# Nanobody swaps against a Pseudoalteromonas DUF2750 domain-containing protein

The nanobody covers a surface of the Pseudoalteromonas DUF2750 domain-containing protein where acidic side chains lie among hydrophobic ones, spread over helices, strands and loops.

Target: MNNSNDIEIESQLDSFCEQVREQQTLWLLSAPDGGVASVTSAYDDNKDVLLLWHSEALAQKQCVNEWQDYTAIDISLSEYFDELAPALHDDGVWVGVNWAEGACSELSAQSLVNALTD

Starting nanobody: QVQLQESGGGLEQAGDSLRLSCAASGLTGSLYAIGWFRQAPGKEREFVAYISSRNGYTYYTNSVKGRFTISRDNAKNTVYLQMNSLKPEDTAVYYCARRILLGDFTEESQYRYWGQGTQVTVSS

A model of the two together, with the target as the first chain:
Amino acid sequence: MNNSNDIEIESQLDSFCEQVREQQTLWLLSAPDGGVASVTSAYDDNKDVLLLWHSEALAQKQCVNEWQDYTAIDISLSEYFDELAPALHDDGVWVGVNWAEGACSELSAQSLVNALTD
Amino acid sequence: QVQLQESGGGLEQAGDSLRLSCAASGLTGSLYAIGWFRQAPGKEREFVAYISSRNGYTYYTNSVKGRFTISRDNAKNTVYLQMNSLKPEDTAVYYCARRILLGDFTEESQYRYWGQGTQVTVSS
Repeated sequence: MNNSNDIEIESQLDSFCEQVREQQTLWLLSAPDGGVASVTSAYDDNKDVLLLWHSEALAQKQCVNEWQDYTAIDISLSEYFDELAPALHDDGVWVGVNWAEGACSELSAQSLVNALTD
Repeated sequence: QVQLQESGGGLEQAGDSLRLSCAASGLTGSLYAIGWFRQAPGKEREFVAYISSRNGYTYYTNSVKGRFTISRDNAKNTVYLQMNSLKPEDTAVYYCARRILLGDFTEESQYRYWGQGTQVTVSS
């Protein structure tokens, strides 16, 4: 991907964090077997990116094609801090926020912790 | 730190039943799963059974379907593997392991945290 949209991607991250701080919840897509939606990083072919959305509606819109059988599920912000972010860090998995139309803001799990606690 | 402790292993006769327990401590939450793996002497460790903490989805390797049942007690943060109709081929060290809900749940490389194992021996 061309990096010409870095400023817009940063604005997407700011909007995501604002909404999550207010609502205290994050959204994911979950498969029938309990797996969660991820993509390969746009910047590193060896890196998995777990997808997070700030709202059920945004997540549910992505239940098409390969994710057509997925369902939006939520976790609390405290569960992200205490459980998910440490596990993602240990596994070298990044997060991507508000993925749509093949793009999202990608960052490390700890960077998202920092952004959400600021 | 996540810690897993298996218990309940022992010596059984073919046809008997045994229940293994996997007690988890450290991290809790809804975005992980527990898998049971086993390793017989001289063989590679193999997947046995899986349960998702999120929605209770379960899956079993073919050789144990209908005989083994995996279940979870959320209040005790413990996963059980009920093993019925035991066969000598079930003899192995049984490990429980925990993963986040990414990747192929039958692949042991997808599990970050492992217990120390409990020995199950089934005599003919």

All structures and binding outcomes here are computed predictions, not measurements. Numbering runs sequentially along each chain, without an antibody scheme. Each mutant carries one nanobody swap and is compared with the reference, the best design so far.

## p.Tyr57Ser

Tyr57 in CDR2 rests against target Asp33. The mutant is predicted to bind more weakly than the reference. Serine keeps that contact and hydrogen-bonds to the target's Pro32 backbone, but probably cannot replace the ring's broad surface.

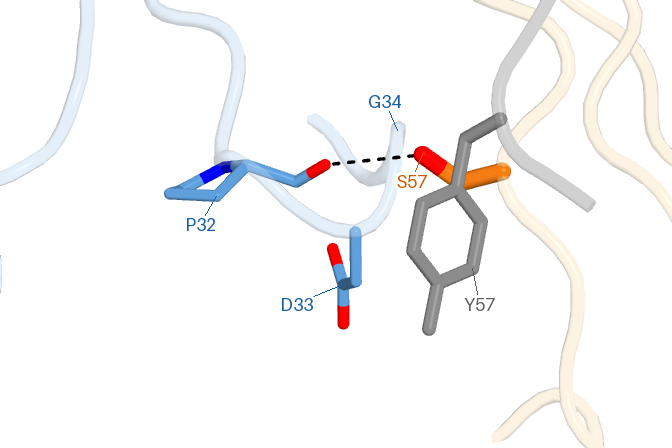
p.Tyr57Ser beside target Pro32, Asp33 and Gly34, with the old side chain gray, the new one orange and target residues blue. Throughout, dashed lines are the polar contacts of just the one model drawn; the text goes by what most predictions agree on, which may be fewer bonds.

## p.Asn55His

Asn55 in CDR2 hydrogen-bonds to the target's Pro32 backbone. The computed result is a large loss in binding. The mutant has no reliable pose, so a poor fit of the rigid ring against this loop is only a guess.

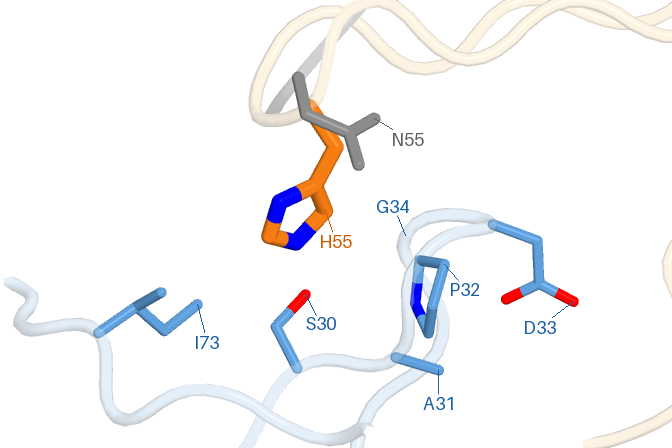
p.Asn55His laid onto the earlier design's pose, near target Pro32, Asp33 and Gly34.

## p.Arg99Lys

Arg99 in CDR3 makes no lasting target contact. The swap raises predicted affinity and is carried forward. Lysine makes none either, although nanobody Arg112 gains a hydrogen bond to the target's Asp90 backbone. The benefit may be indirect, through the shape of CDR3.

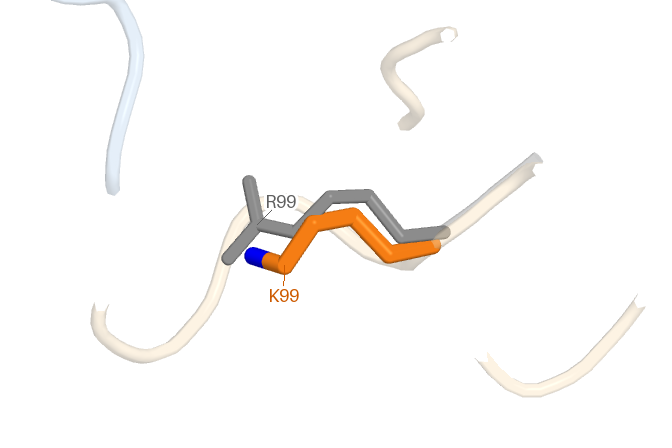
p.Arg99Lys, with no target residue close enough to draw.

## p.Leu27Lys

Leu27 in CDR1 lies against target Glu83. Modelled binding is judged equivalent to the reference. Lysine lies there too but forms no salt bridge, which may be why its charge adds nothing.

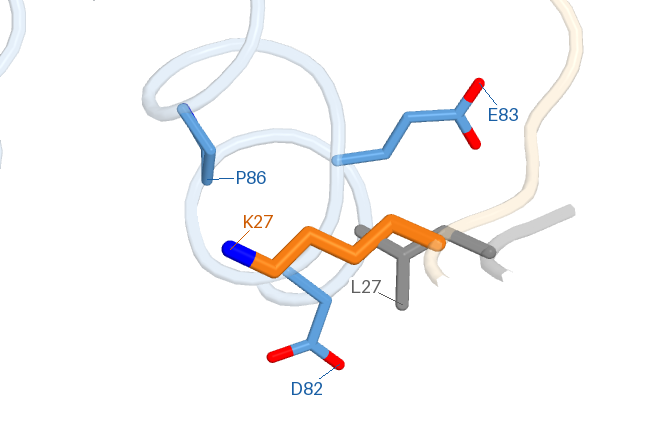
p.Leu27Lys near target Asp82, Glu83 and Pro86.

## p.Leu27Phe

An aromatic ring replaces the same leucine beside target Glu83. The prediction is no change in binding. Phenylalanine only grazes the glutamate, suggesting that this contact contributes little.

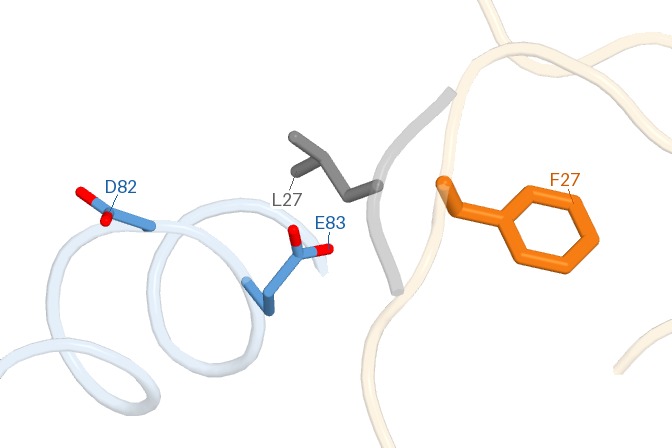
p.Leu27Phe near target Asp82 and Glu83.

## p.Leu31His

Leu31 in CDR1 nestles against target Leu28, Ile75 and Leu84. The swap is predicted to be detrimental to binding. Histidine contacts target Ile73 instead, and nanobody Ser30 loses its backbone hydrogen bond to target Glu79. A polar ring probably suits the hydrophobic patch poorly.

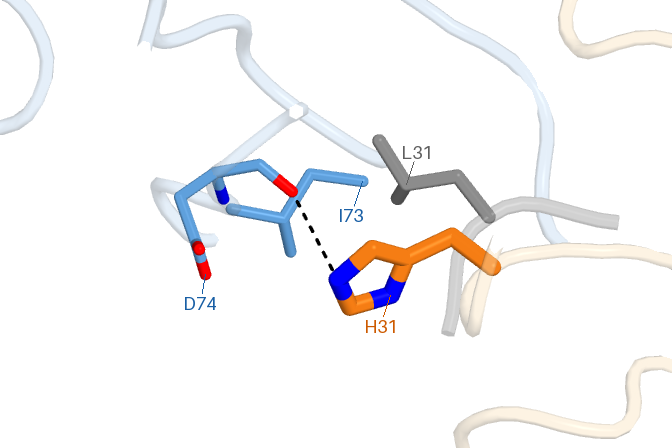
p.Leu31His near target Ile73 and Asp74, with the old binder laid onto the new pose.

## p.Gly29Asn

Gly29 in CDR1 only brushes target Glu79 and Glu83. The mutant is no different from the reference in predicted binding. Asn29 meets Glu83 and hydrogen-bonds to it through its own backbone, while nanobody Arg112 loses a salt bridge to target Asp91. These changes may cancel.

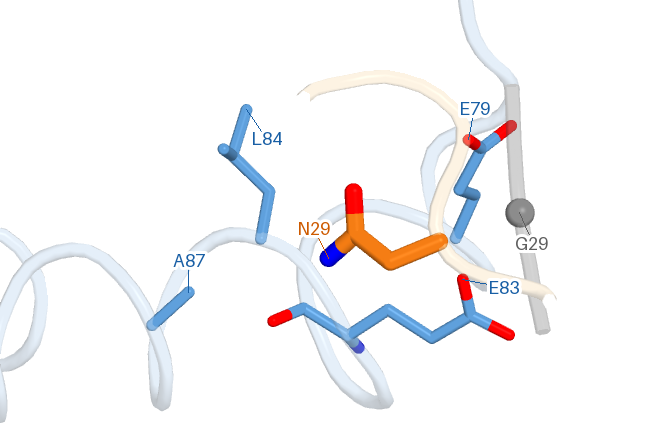
p.Gly29Asn near target Glu79, Glu83, Leu84 and Ala87.

## p.Asn55Met

Methionine replaces the asparagine that bonds to the target's Pro32 backbone. Computed binding comes out at parity. Met55 loses that bond and scarcely reaches target Ser30, but nanobody Arg54 gains a salt bridge and hydrogen bond to target Asp74, possibly compensating. A flexible chain may also be easier to accommodate than histidine's ring.

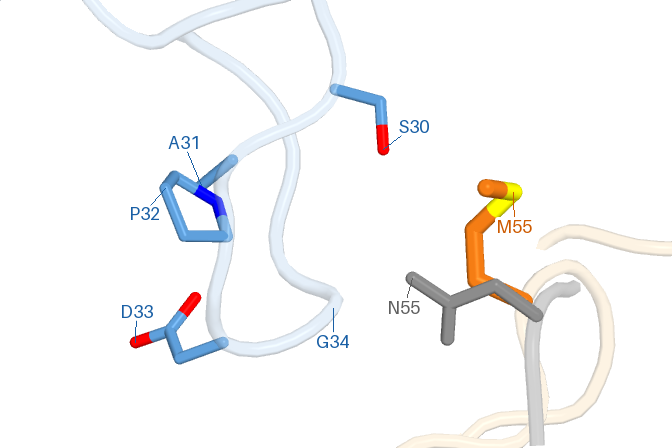
p.Asn55Met near target Ser30, Pro32 and Asp33.

## p.Thr28Ser

The backbone of CDR1's Thr28 hydrogen-bonds to target Glu83. The swap leaves predicted affinity at baseline. Serine retains a hydroxyl and also bonds to Glu83, so threonine's methyl group appears dispensable.

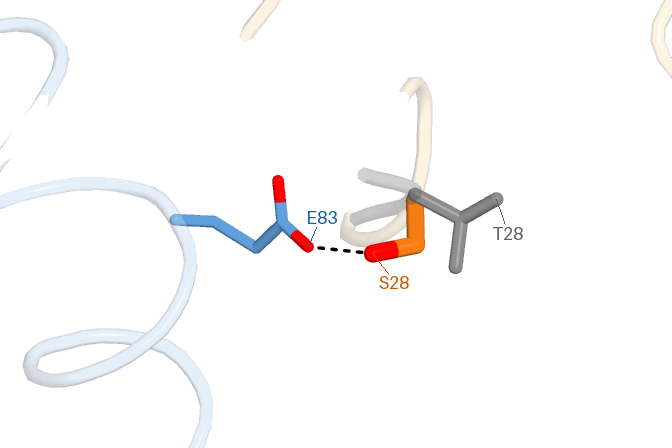
p.Thr28Ser beside target Glu83.

## p.Tyr113Phe

Tyr113 in CDR3 hydrogen-bonds to target Asp90. Modelled binding is rated on a par with the reference. Phenylalanine lacks the hydroxyl but still leans on Asp90, and nanobody Arg98 takes over from Arg112 in pairing with target Asp91. Such rearrangements may absorb the loss.

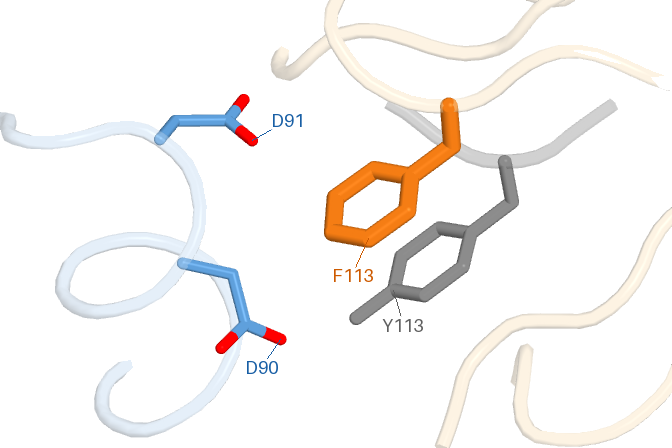
p.Tyr113Phe near target Asp90 and Asp91.

## p.Leu27His

Histidine replaces the CDR1 leucine resting on target Glu83. The predicted effect on binding is nil. His27 hardly reaches the glutamate, and its parity with leucine, lysine and phenylalanine suggests a permissive position at the interface's edge.

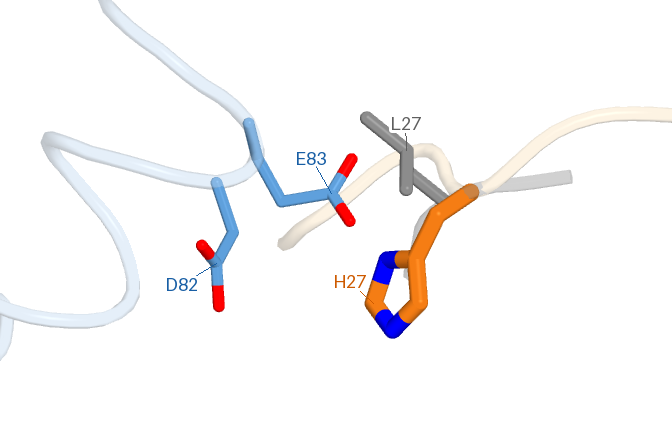
p.Leu27His near target Asp82 and Glu83.

## p.Ser30Ile

Ser30 in CDR1 hydrogen-bonds to target Glu79 through both backbone and side chain. The swap is predicted to be neutral for binding. Isoleucine gives up those bonds and settles against target Ile75 and Glu79, plausibly trading polar contact for comparable packing.

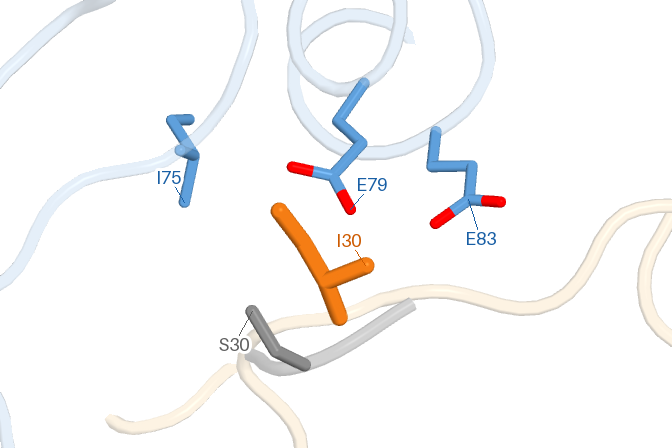
p.Ser30Ile near target Ile75, Glu79 and Glu83.

## p.Leu31Asn

A small amide replaces the leucine lying on target Leu28, Ile75 and Leu84. The mutant is a weaker predicted binder than the reference. Asparagine keeps only Leu84, and polar links to target Glu79, Asp90 and Asp91 drop away elsewhere. As with histidine, the likely cost is lost hydrophobic packing.

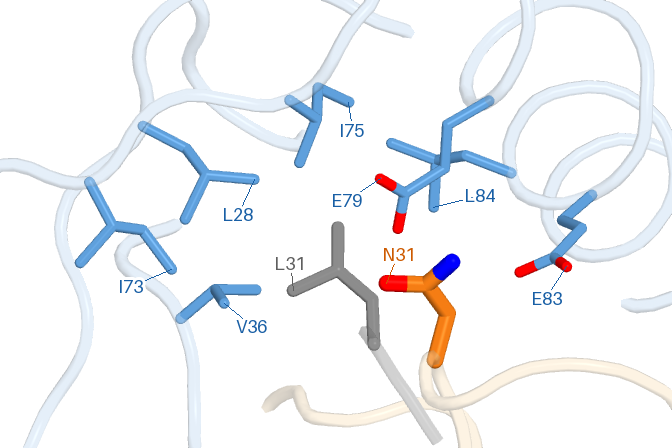
p.Leu31Asn near target Leu28, Ile75 and Leu84.

## p.Arg54Tyr

Arg54 in CDR2 lies along target Ile73. The computed result is a loss in binding. Tyrosine also contacts Ile73, so packing does not explain it. Removing a positive charge near target Asp74 may be responsible.

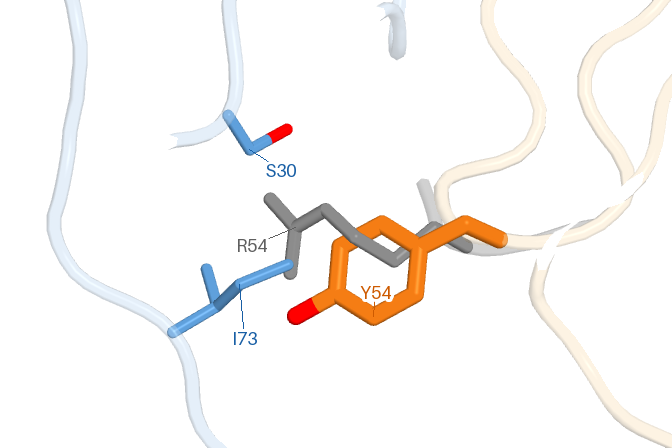
p.Arg54Tyr near target Ser30 and Ile73.

## p.Arg98Asn

Arg98 in CDR3 forms a salt bridge with target Glu83. Predicted affinity stays at the reference level. Asparagine has no persistent target contact, so the bridge seems expendable, perhaps because water competes for both partners.

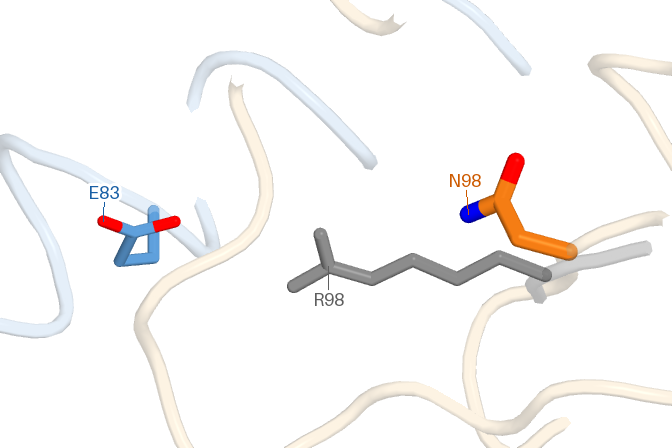
p.Arg98Asn near target Glu83.

## p.Ile100Arg

Ile100 in CDR3 makes only glancing contact with target Ala87, Leu88 and Asp91. Modelled binding is judged far better, and the swap joins p.Arg99Lys in the reference. Arginine lies against Asp91 and forms a salt bridge with it. Neighboring Leu101 shifts from target Gly34 and Gly35 onto the helical Leu84 and Ala87. Charge pairing and this repacking probably both contribute.

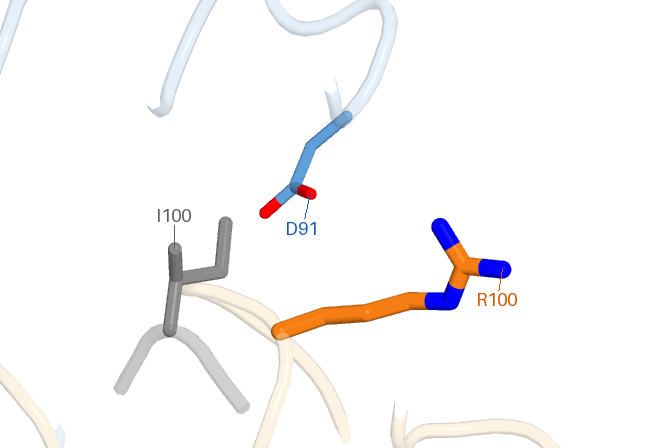
p.Ile100Arg beside target Asp91, with the old binder laid onto the new pose.

## p.Leu101Lys

Leu101 in CDR3 now sits against target Leu84, Ala87 and Leu88, with its backbone hydrogen-bonded to target Asp91. The prediction is sharply reduced binding. No trustworthy pose emerges, but placing a charge on this hydrophobic patch is a plausible cause.

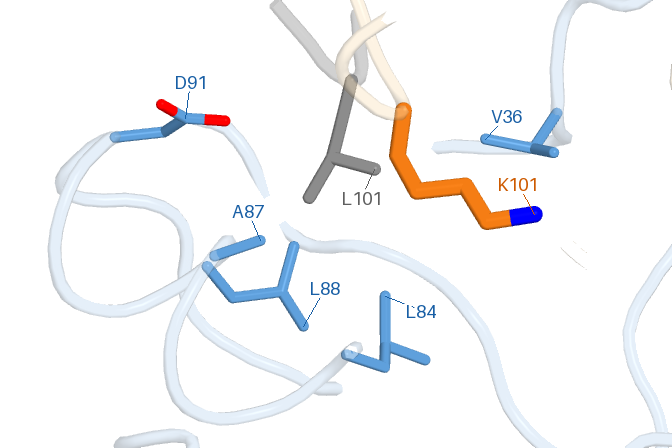
p.Leu101Lys near target Val36, Leu84, Ala87, Leu88 and Asp91.

## p.Ser52Ala

Ser52 in CDR2 only skims target Asp33 and Gly34. The swap is predicted to benefit binding and is kept. Alanine's contact is just as faint, but nanobody Arg54 gains a salt bridge to target Asp74 and a hydrogen bond to its backbone. Dropping the hydroxyl may let CDR2 settle differently, although those bonds also appear in p.Asn55Met without a net gain.

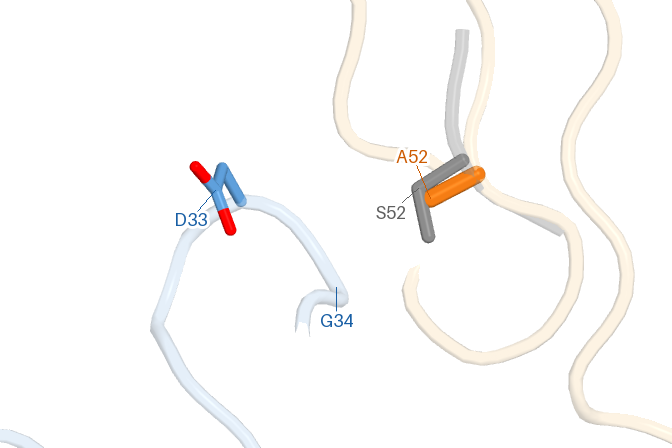
p.Ser52Ala near target Asp33 and Gly34.

## The final design

The best design combines p.Ser52Ala, p.Arg99Lys and p.Ile100Arg. It is predicted to bind far better than the starting nanobody, with a confidently modelled interface.

Final nanobody: QVQLQESGGGLEQAGDSLRLSCAASGLTGSLYAIGWFRQAPGKEREFVAYIASRNGYTYYTNSVKGRFTISRDNAKNTVYLQMNSLKPEDTAVYYCARKRLLGDFTEESQYRYWGQGTQVTVSS

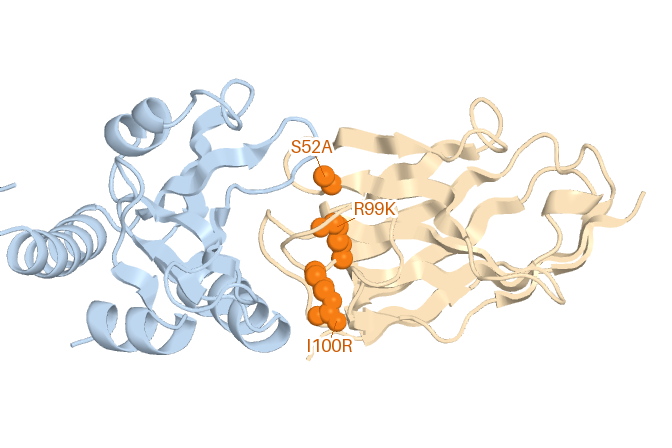
The final complex, with the target pale blue, the nanobody pale orange and side chains that differ from the start as orange spheres.

## What this target wants from a binder

The predictions favor hydrophobic anchors flanked by well-placed positive charges. Nanobody Leu31 covers target Ile75 and Leu84, while nanobody Leu101 covers target Leu84, Ala87 and Leu88. Polar or charged replacements at these anchors are best avoided. Arginine is favored at nanobody position 100, facing target Asp91, and at 54, beside target Ile73 and Asp74. Charge does not help everywhere, since adding it at nanobody position 27 or removing it at 98 leaves predicted binding unchanged.

Along the target's Pro32 to Gly34 loop, the predictions prefer tyrosine to serine at nanobody position 57, alanine to serine at 52, and asparagine or methionine to histidine at 55. Lysine is favored over arginine at 99, apparently indirectly. Nanobody positions 27 to 30 and 113 tolerate the swaps tried, while Tyr50, Leu102, Phe105 and Arg112 contact the target but remain untested.